# Fitting a nanobody to the flagellar protein FliL

A patch of protein that mixes greasy side chains, polar groups and the occasional charge sets a binder a chemical problem: how to cover the grease without stranding polar atoms away from water. Our site on the flagellar protein FliL is such a patch, built from strands and a neighbouring helical stretch.

The target sequence is: MSETTLPKNTKRRAKWVWILLILIAAGAGGGFYGWKYYQHQESLAESKPVPPPMPVFMPLDTFTVNLISDGEDADRVLYIGLTLRLPDEATRKRMNDYLPEMRSRLLMLLSRQHAATLASEHGKTQLMTDIKAVLMPPIAPGQPKQIVSDVLFTAFILR

The starting nanobody is: QVQLVETGGGLVQAGGSLRLSCAASGRSISSYAIAWFRQAPGTEREFVALIAWQGRTKYADSVKGRFVISRDNDKNMAYLQMNSLKSEDTAIYYCGALLGFSLDGGPDPDDVDYWGQGTQVTVSS

Predicted structure:
């Protein structure tokens, strides 16, 4: 004889029906909240699927800068060509309209570099990070940041 | 210090293909541009192809569309796939490692910091 927990079926059907309805409501409430929670996560995920616009490339005129000497070697010169990968055409137009400021930020960064550091892979990678960082601040308060997706070297010569 | 050794040279008929390999040792090539040069008898070394450490490439006009340069930094190797070979491609092929590069013009031999010993490629008609 299995202890299958069948409820006692007396004339208390109205109470049992009411108890079953409460359980069904609790289950429906739990299912509704679980479904709503799932839908909330789904709607957050759905905000991601739009493919980004095709990237835009912005070549810059080359830079020739004297690097900081460490006092042991002759002064070194960096000849560097850059192409920026930008997320959209609006960013490219904005950076091009304010090109003298963009170039000034880059010149200040490049003139602080040390030749020994730039000869290493780490130094080249760090320079790419620093280039993105100096170009990012808005041109003026209330203007958008300039997000640079990638920095591509078209020339990199240490002499 | 980087040491370079070329392999894969040999004799091939015109229209054929060869793949040259450049094996590096002593230091990783991940911060170097790699270039291939060639030298036929009685001529100066001539730029063939370059691949920068970010993977951008440059080819001499005489080989564009026929040759493909590639690199595998994990294996410390660079490659030159040579297709549709012509008798004019007969030369000793050298790989070189460069600390600096330019894509606007081919590198000069004087810009190469480390050279390999070369491998002979001969294209017969």
């Amino acid at each position: 004889m299995s202890e299958t927990t069948l409820p006692k079926n007396t004339k208390r059907r109205a109470k049992w029906v009411w108890i079953l309805l409460i359980l069904i409501a609790a289950g429906a409430g739990g299912g509704f909240y679980g479904w709503k929670y799932y839908q909330h996560q789904e709607s957050l995920a759905e905000s991601k699927p739009v493919p980004p616009p095709m990237p835009v490339f912005m070549p810059l005129d080359t830079f020739t800068v004297n690097l900081i000497s460490d006092g042991e070697d002759a002064d070194r010169v960096l000849y560097i060509g850059l192409t920026l990968r930008l997320p959209d055409e609006a960013t490219r137009k904005r950076m091009n309209d304010y090109l003298p400021e963009m170039r000034s930020r880059l010149l200040m960064l490049l003139s602080r570099q040390h030749a020994a550091t730039l000869a290493s892979e780490h130094g080249k990678t760090q320079l790419m990070t620093d280039i993105k960082a100096v170009l990012m601040p808005p041109i003026a308060p209330g203007q958008p940041k300039q997000i640079v997706s990638d920095v591509l070297f078209t020339a990199f010569i240490l002499r | 210090q980087v040491q370079l050794v070329e392999t894969g040279g040999g004799l091939v008929q015109a229209g054929g293909s060869l793949r040259l390999s450049c094996a590096a040792s002593g230091r990783s090539i991940s911060s170097y541009a790699i270039a291939w040069f060639r030298q036929a008898p009685g001529t100066e070394r001539e730029f063939v192809a370059l691949i920068a450490w970010q993977g951008r490439t440059k080819y001499a006009d005489s080989v564009k569309g026929r040759f493909v340069i590639s690199r595998d930094n994990d294996k410390n190797m660079a490659y030159l796939q040579m297709n549709s070979l012509k008798s004019e491609d007969t030369a000793i092929y050298y790989c070189g490692a460069l600390l600096g590069f330019s894509l606007d013009g081919g590198p000069d031999p004087d810009d190469v910091d480390y050279w390999g010993q070369g491998t002979q490629v001969t294209v017969s008609s």

All structures and binding outcomes here are computed, and none has been measured. Every mutation is in the nanobody, whose numbering is sequential rather than an antibody scheme. Each mutant is built from, and compared with, the best design so far, the incumbent. The starting design has no reliable predicted pose.

## The CDR loops along the strand and helix

Should R56L go into affinity maturation? Yes; it seems to boost predicted binding greatly. A credible complex emerges, with Leu56 in CDR2 grazing the target's Leu152, Phe153 and Thr154. This largely nonpolar stretch plausibly suits leucine better than a long, charged arginine. The mutant becomes the incumbent.

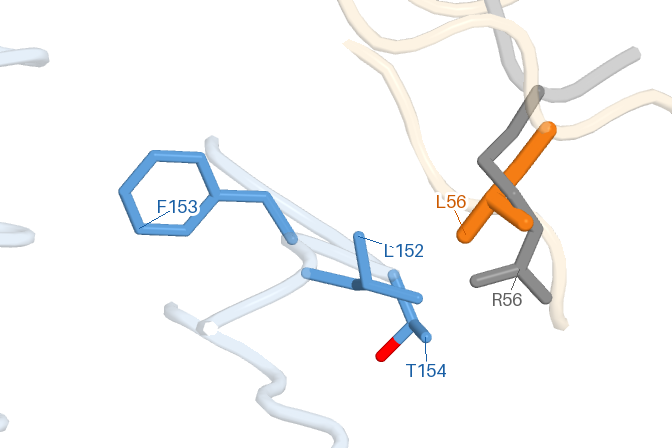
R56L beside the target's Leu152, Phe153 and Thr154, with the old side chain gray, the new one orange and target residues blue. Each close-up shows one of several predicted models, with close polar atoms joined by dashes; the text follows the consensus of the predictions, so the two can differ.

How does S31L+L56S rate as a modification? Very harmful, the predictions say. Ser31 in CDR1 had rested against the target's Glu121, and Leu56 beside the strand, but now no dependable pose forms. Either grease beside an acid or the loss of leucine could be responsible.

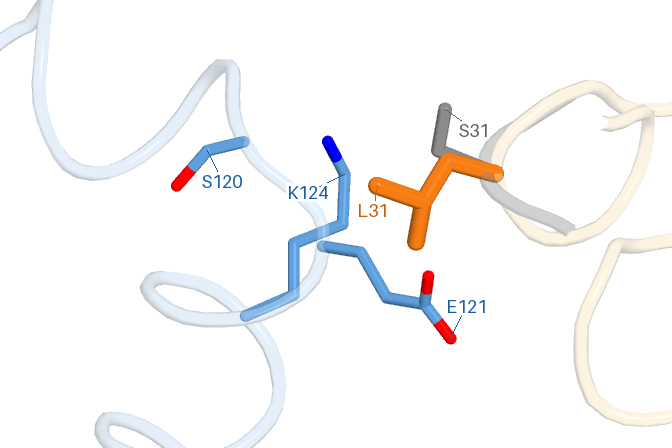
S31L, overlaid on the earlier pose, near the target's Ser120, Glu121 and Lys124.

If S102N were the only difference, would binding stay the same? Yes, roughly, as modelled. Ser102 in CDR3 brushes the target's Tyr79, Thr154, Ala155 and Ile157, whereas asparagine settles on Ala155 alone. The trade looks even, and the incumbent stays.

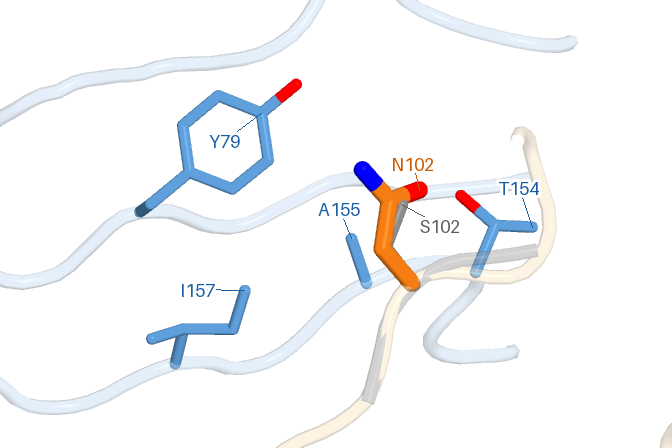
S102N with the target's Tyr79, Thr154, Ala155 and Ile157.

Does S31K+L56Y make the binder less sticky? Yes, much less in the prediction. Lysine at 31 could in principle pair with the target's Glu121, but the target's Lys124 is also nearby, and tyrosine at 56 adds bulk. With no reliable pose, neither can be singled out.

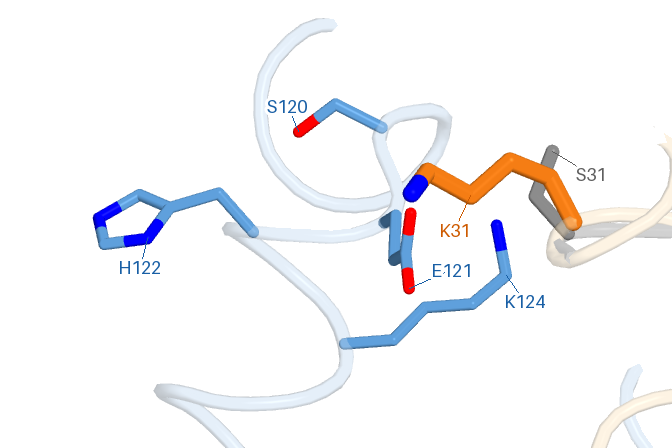
S31K, overlaid on the earlier pose, near the target's Ser120, Glu121, His122 and Lys124.

Is S30F+A52N worth synthesizing for tighter binding? Probably not; predicted binding looks unchanged. Phe30 lies against the target's Glu121, giving up the hydrogen bond serine made. Asn52 bonds to the backbone of the target's Phe153, where alanine had no steady contact, and the binder's Phe101 picks up the target's Phe156. Gains and losses may cancel, and neither mutation is kept.

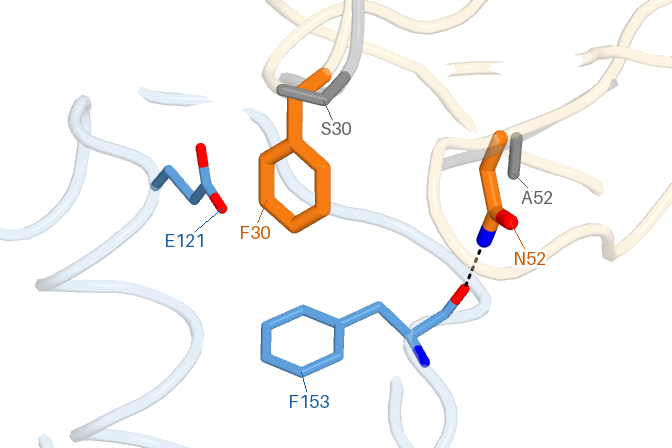
S30F+A52N with the target's Glu121 and Phe153.

What does S30E+F101T do to affinity? It sharply reduces the predicted affinity, leaving no trustworthy pose. Phe101 had covered the target's Phe153, Thr154 and Ala155 and bonded backbone to backbone with Phe156. Threonine offers far less surface, while Glu30 puts an acid beside the target's Glu121. Both are plausible culprits.

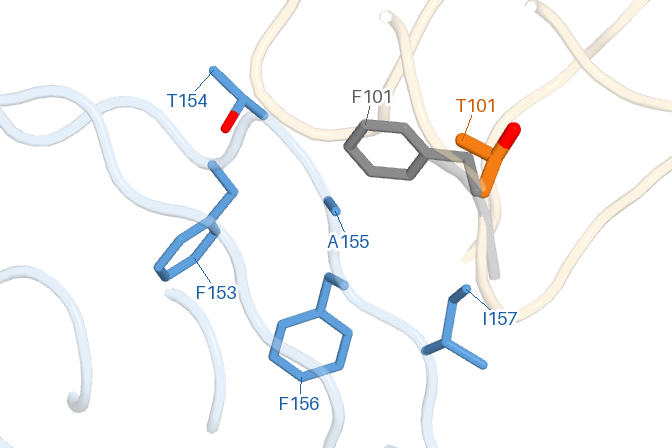
F101T against the target's strand from Phe153 to Ile157.

## CDR2 and the strand around FliL's Leu152

Should Q54Y go into affinity maturation? No; it seems to undermine predicted binding severely. Gln54 hydrogen-bonds to the backbone of the target's Val151 and Phe153 while resting on Leu152. An amide can both donate and accept along a strand edge. Tyrosine probably cannot reproduce that geometry, and the model finds no convincing pose.

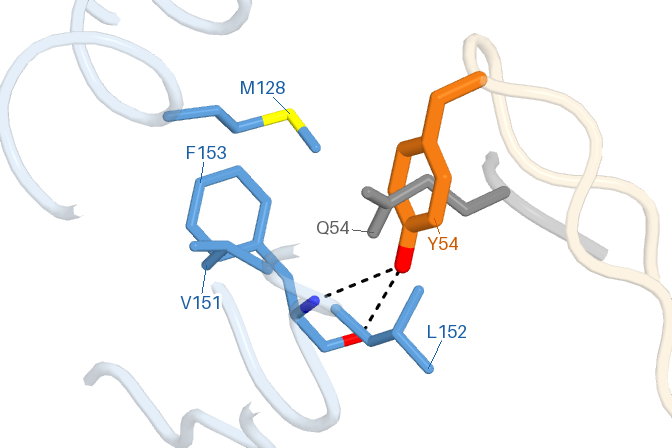
Q54Y with the target's Met128, Val151, Leu152 and Phe153.

How does L56M rate? Harmful, most likely, going by the model. Methionine presses on the target's Leu152 and Thr154, which leucine only skims, so the contacts do not explain the decline. Closer contact is not automatically better.

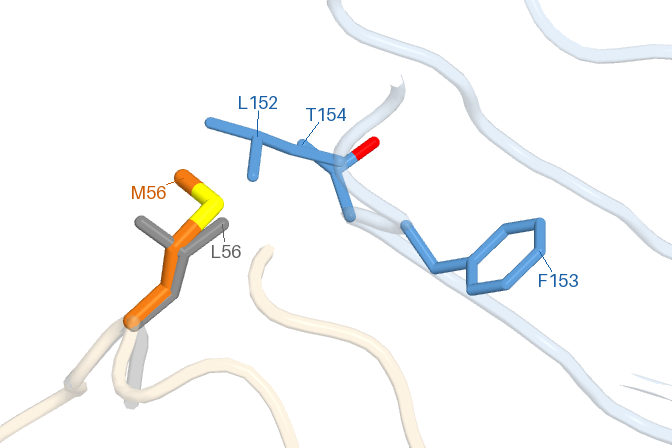
L56M beside the target's Leu152, Phe153 and Thr154.

## CDR3 and the strand around FliL's Thr154

With L103V as the only difference, would binding stay the same? No, it is predicted to fall steeply. Leu103 lies on the target's Thr154 and shares a backbone hydrogen bond with it, but the valine mutant has no reliable pose. Shorter and branched nearer the backbone, valine may lack the necessary reach.

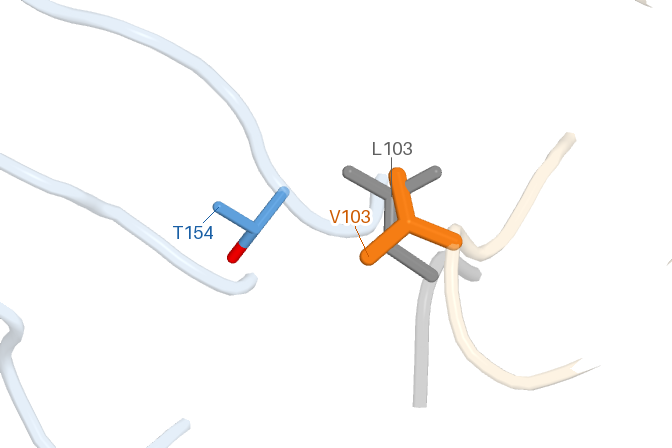
L103V next to the target's Thr154.

Does G100L+S102T make the binder less sticky? Yes, far less, as computed. Gly100 had just reached the target's Phe156 and Ile157, and Ser102 lightly touched the area around Ala155. Two larger, branched side chains may crowd the loop, though without a credible pose that is a guess.

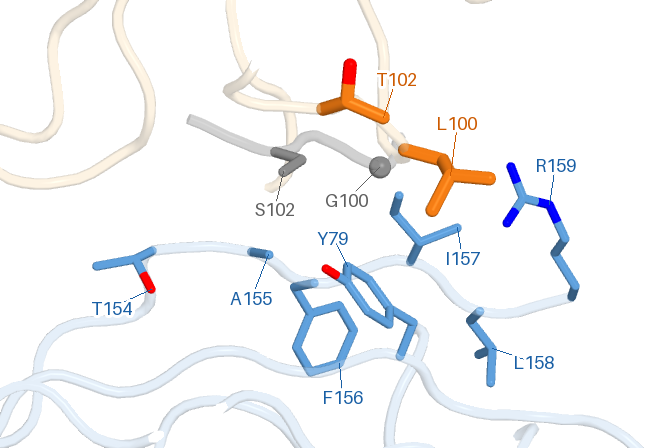
G100L+S102T, overlaid on the earlier pose, with the target's Tyr79 and Thr154 through Arg159.

Is L99D+L103G worth synthesizing? No, it is expected to bind much worse, and no pose holds up. Aspartate puts a charge where Leu99 grazed the target's Phe156, and glycine removes the side chain that covered the target's Thr154. Either could do the damage.

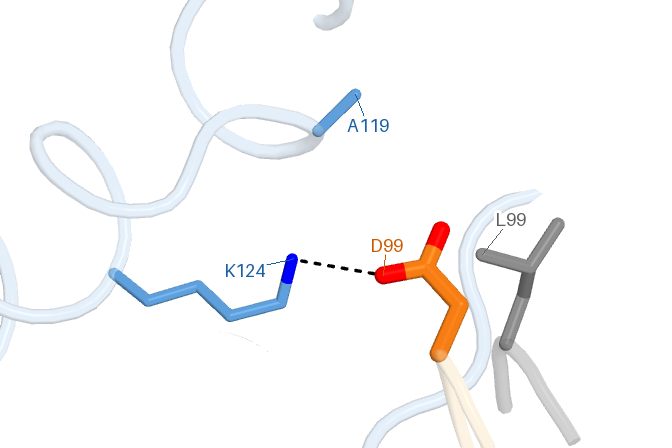
L99D near the target's Ala119 and Lys124.

What does L103S do to affinity? It lowers the modelled affinity drastically, and the pose becomes unreliable. Serine still has the backbone atoms to bond with the target's Thr154, so this result, like valine's, suggests that leucine's side chain helps hold the loop there.

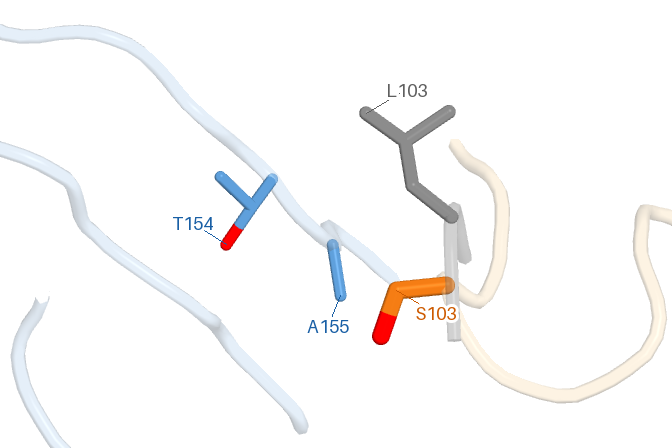
L103S beside the target's Thr154 and Ala155.

Should G100N+S102N go into affinity maturation? Yes; it seems to boost predicted binding. Where glycine made only glancing contact, Asn100 lies on the target's Ile157 and hydrogen-bonds to the backbone of Leu158. Asn102 rests on the target's Ala155, and the binder's Phe101 gains the target's Phe156. Since S102N alone was neutral, G100N probably drives the gain, perhaps with its partner's help. Both enter the incumbent.

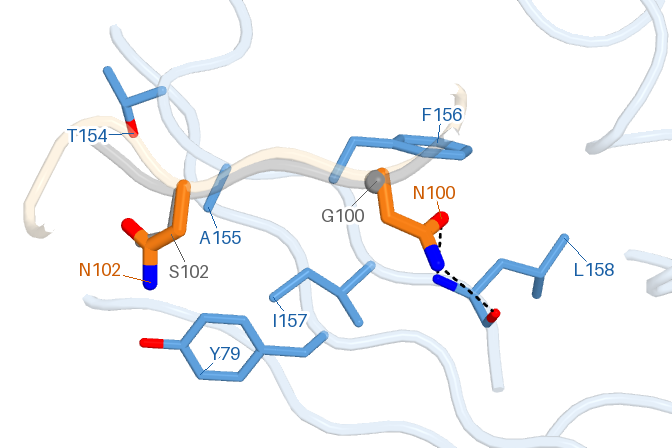
G100N+S102N with the target's Tyr79 and Thr154 through Leu158.

How does L99M+F101M rate? Harmful, by the prediction. Met99 remains peripheral, adding a light touch on the target's Lys124, to which the backbone of the binder's Ser31 now bonds. Met101 keeps its backbone bond to the target's Phe156 but stops packing against Ala155 and Phe156. Losing the ring is a reasonable suspect, though it is not tested alone.

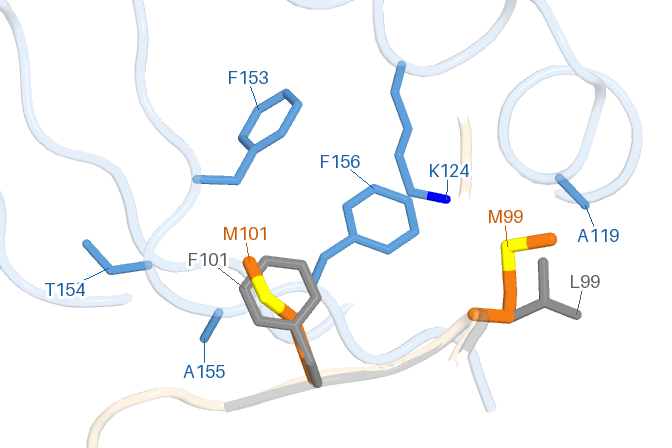
L99M+F101M with the target's Ala119, Lys124 and Phe153 through Phe156.

## Around FliL's Phe153

If A52N were the only difference, would binding stay the same? No, the model has it increasing. Alanine scarcely reaches the target's Phe153, while asparagine hydrogen-bonds to its backbone. The same bond brought no net gain alongside S30F, so that partner may have masked it, or the altered CDR3 may matter. Asn52 joins the incumbent.

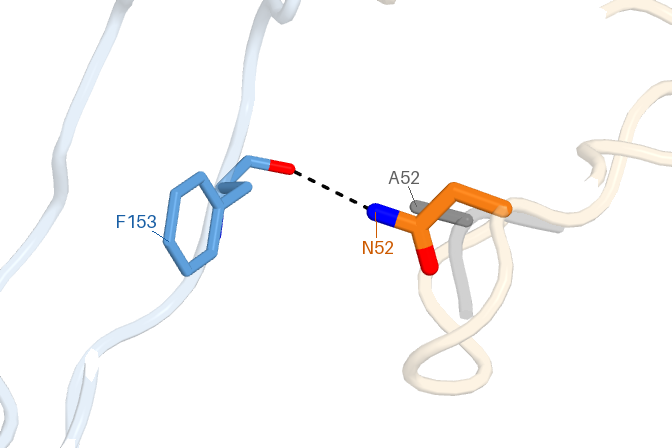
A52N next to the target's Phe153.

Does Q54N+L103F make the binder less sticky? Yes, markedly so in the model. The shorter Asn54 keeps the bond to the target's Val151 and picks up Met128, but loses both the bond and the packing with Phe153. Phe103 retains leucine's contacts with the target's Thr154, which the binder's Leu56 now presses on too. The lost bond may explain the drop, but Phe103 cannot be cleared.

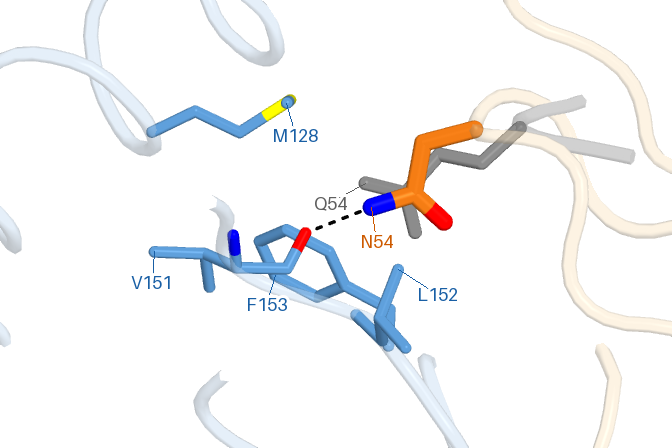
Q54N with the target's Met128, Val151, Leu152 and Phe153.

Is S30G+F101Y worth synthesizing? Yes, likely, since predicted binding improves. Tyr101 gives up packing on the target's Thr154 but keeps its other contacts and adds a hydrogen bond to the backbone of Phe153. Gly30 loses serine's bond to the target's Glu121, while the binder's Ser31 gains contact with the target's Ser120. The new hydroxyl is an appealing explanation, but the credit cannot be divided. Both mutations are carried forward.

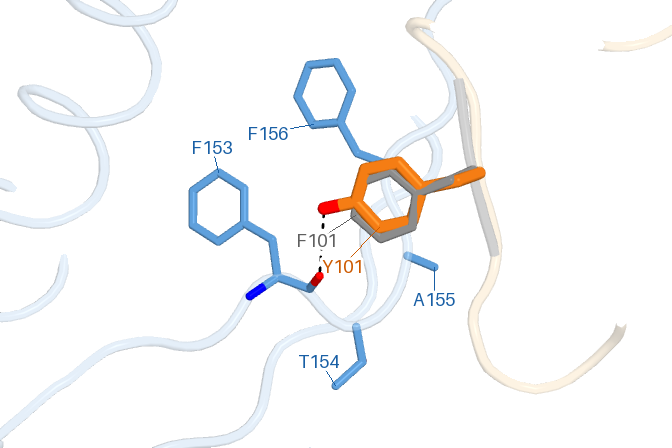
F101Y against the target's Phe153, Thr154, Ala155 and Phe156.

What does N52D do to affinity? It cuts the computed affinity heavily. Aspartate loses the bond to the target's Phe153 backbone, and the binder's Tyr101 stops packing on the target's Phe153 and Ala155. Though shaped like asparagine, aspartate carries a charge and cannot normally donate a hydrogen bond, which suggests this spot needs a donor.

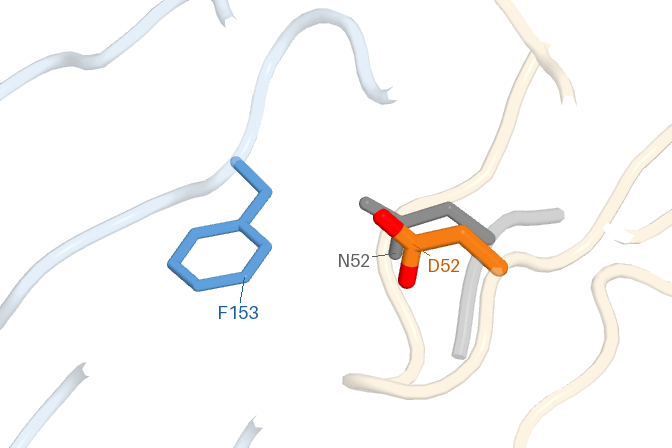
N52D next to the target's Phe153.

## The whole interface

The best design carries S30G+A52N+R56L+G100N+F101Y+S102N. It has a confidently modelled interface and is predicted to bind far better than the start.

Its sequence is: QVQLVETGGGLVQAGGSLRLSCAASGRSIGSYAIAWFRQAPGTEREFVALINWQGLTKYADSVKGRFVISRDNDKNMAYLQMNSLKSEDTAIYYCGALLNYNLDGGPDPDDVDYWGQGTQVTVSS

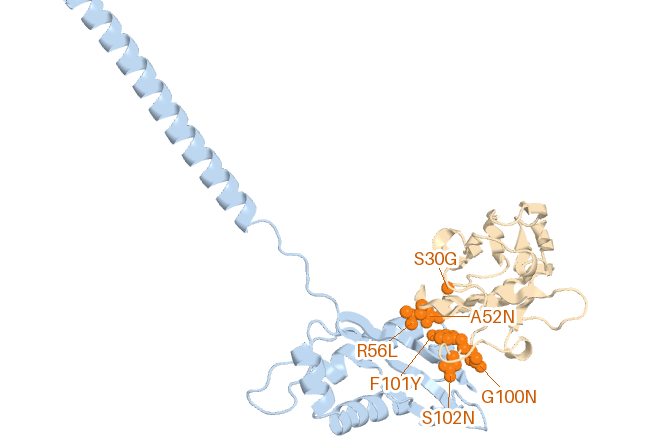
The final complex, with the target pale blue, the binder pale orange and side chains that differ from the start as orange spheres.

The predictions favor a binder that follows FliL's strand from Val151 to Leu158, bonding to its backbone while covering its side chains. Neutral amides suit the first job: the binder's Asn52 bonds to the target's Phe153, Gln54 to Val151 and Phe153, and Asn100 to Leu158. Binder position 101 appears to want an aromatic ring, with tyrosine both packing and bonding.

Leucine is the favored residue tried at binder positions 56 and 103, against the target's Leu152 and Thr154 respectively. The binder's Trp53, never varied, rests on the target's Lys124, Met128 and Phe153. Small residues serve at binder positions 30 and 31, near the target's Glu121, and 102 accepts serine or asparagine.

The predictions argue against aspartate at 52, tyrosine at 54, arginine or methionine at 56, and smaller side chains at 103. With less certainty, because these changes came in pairs, they also discourage shortening Gln54, enlarging Ser31 or removing the ring at 101.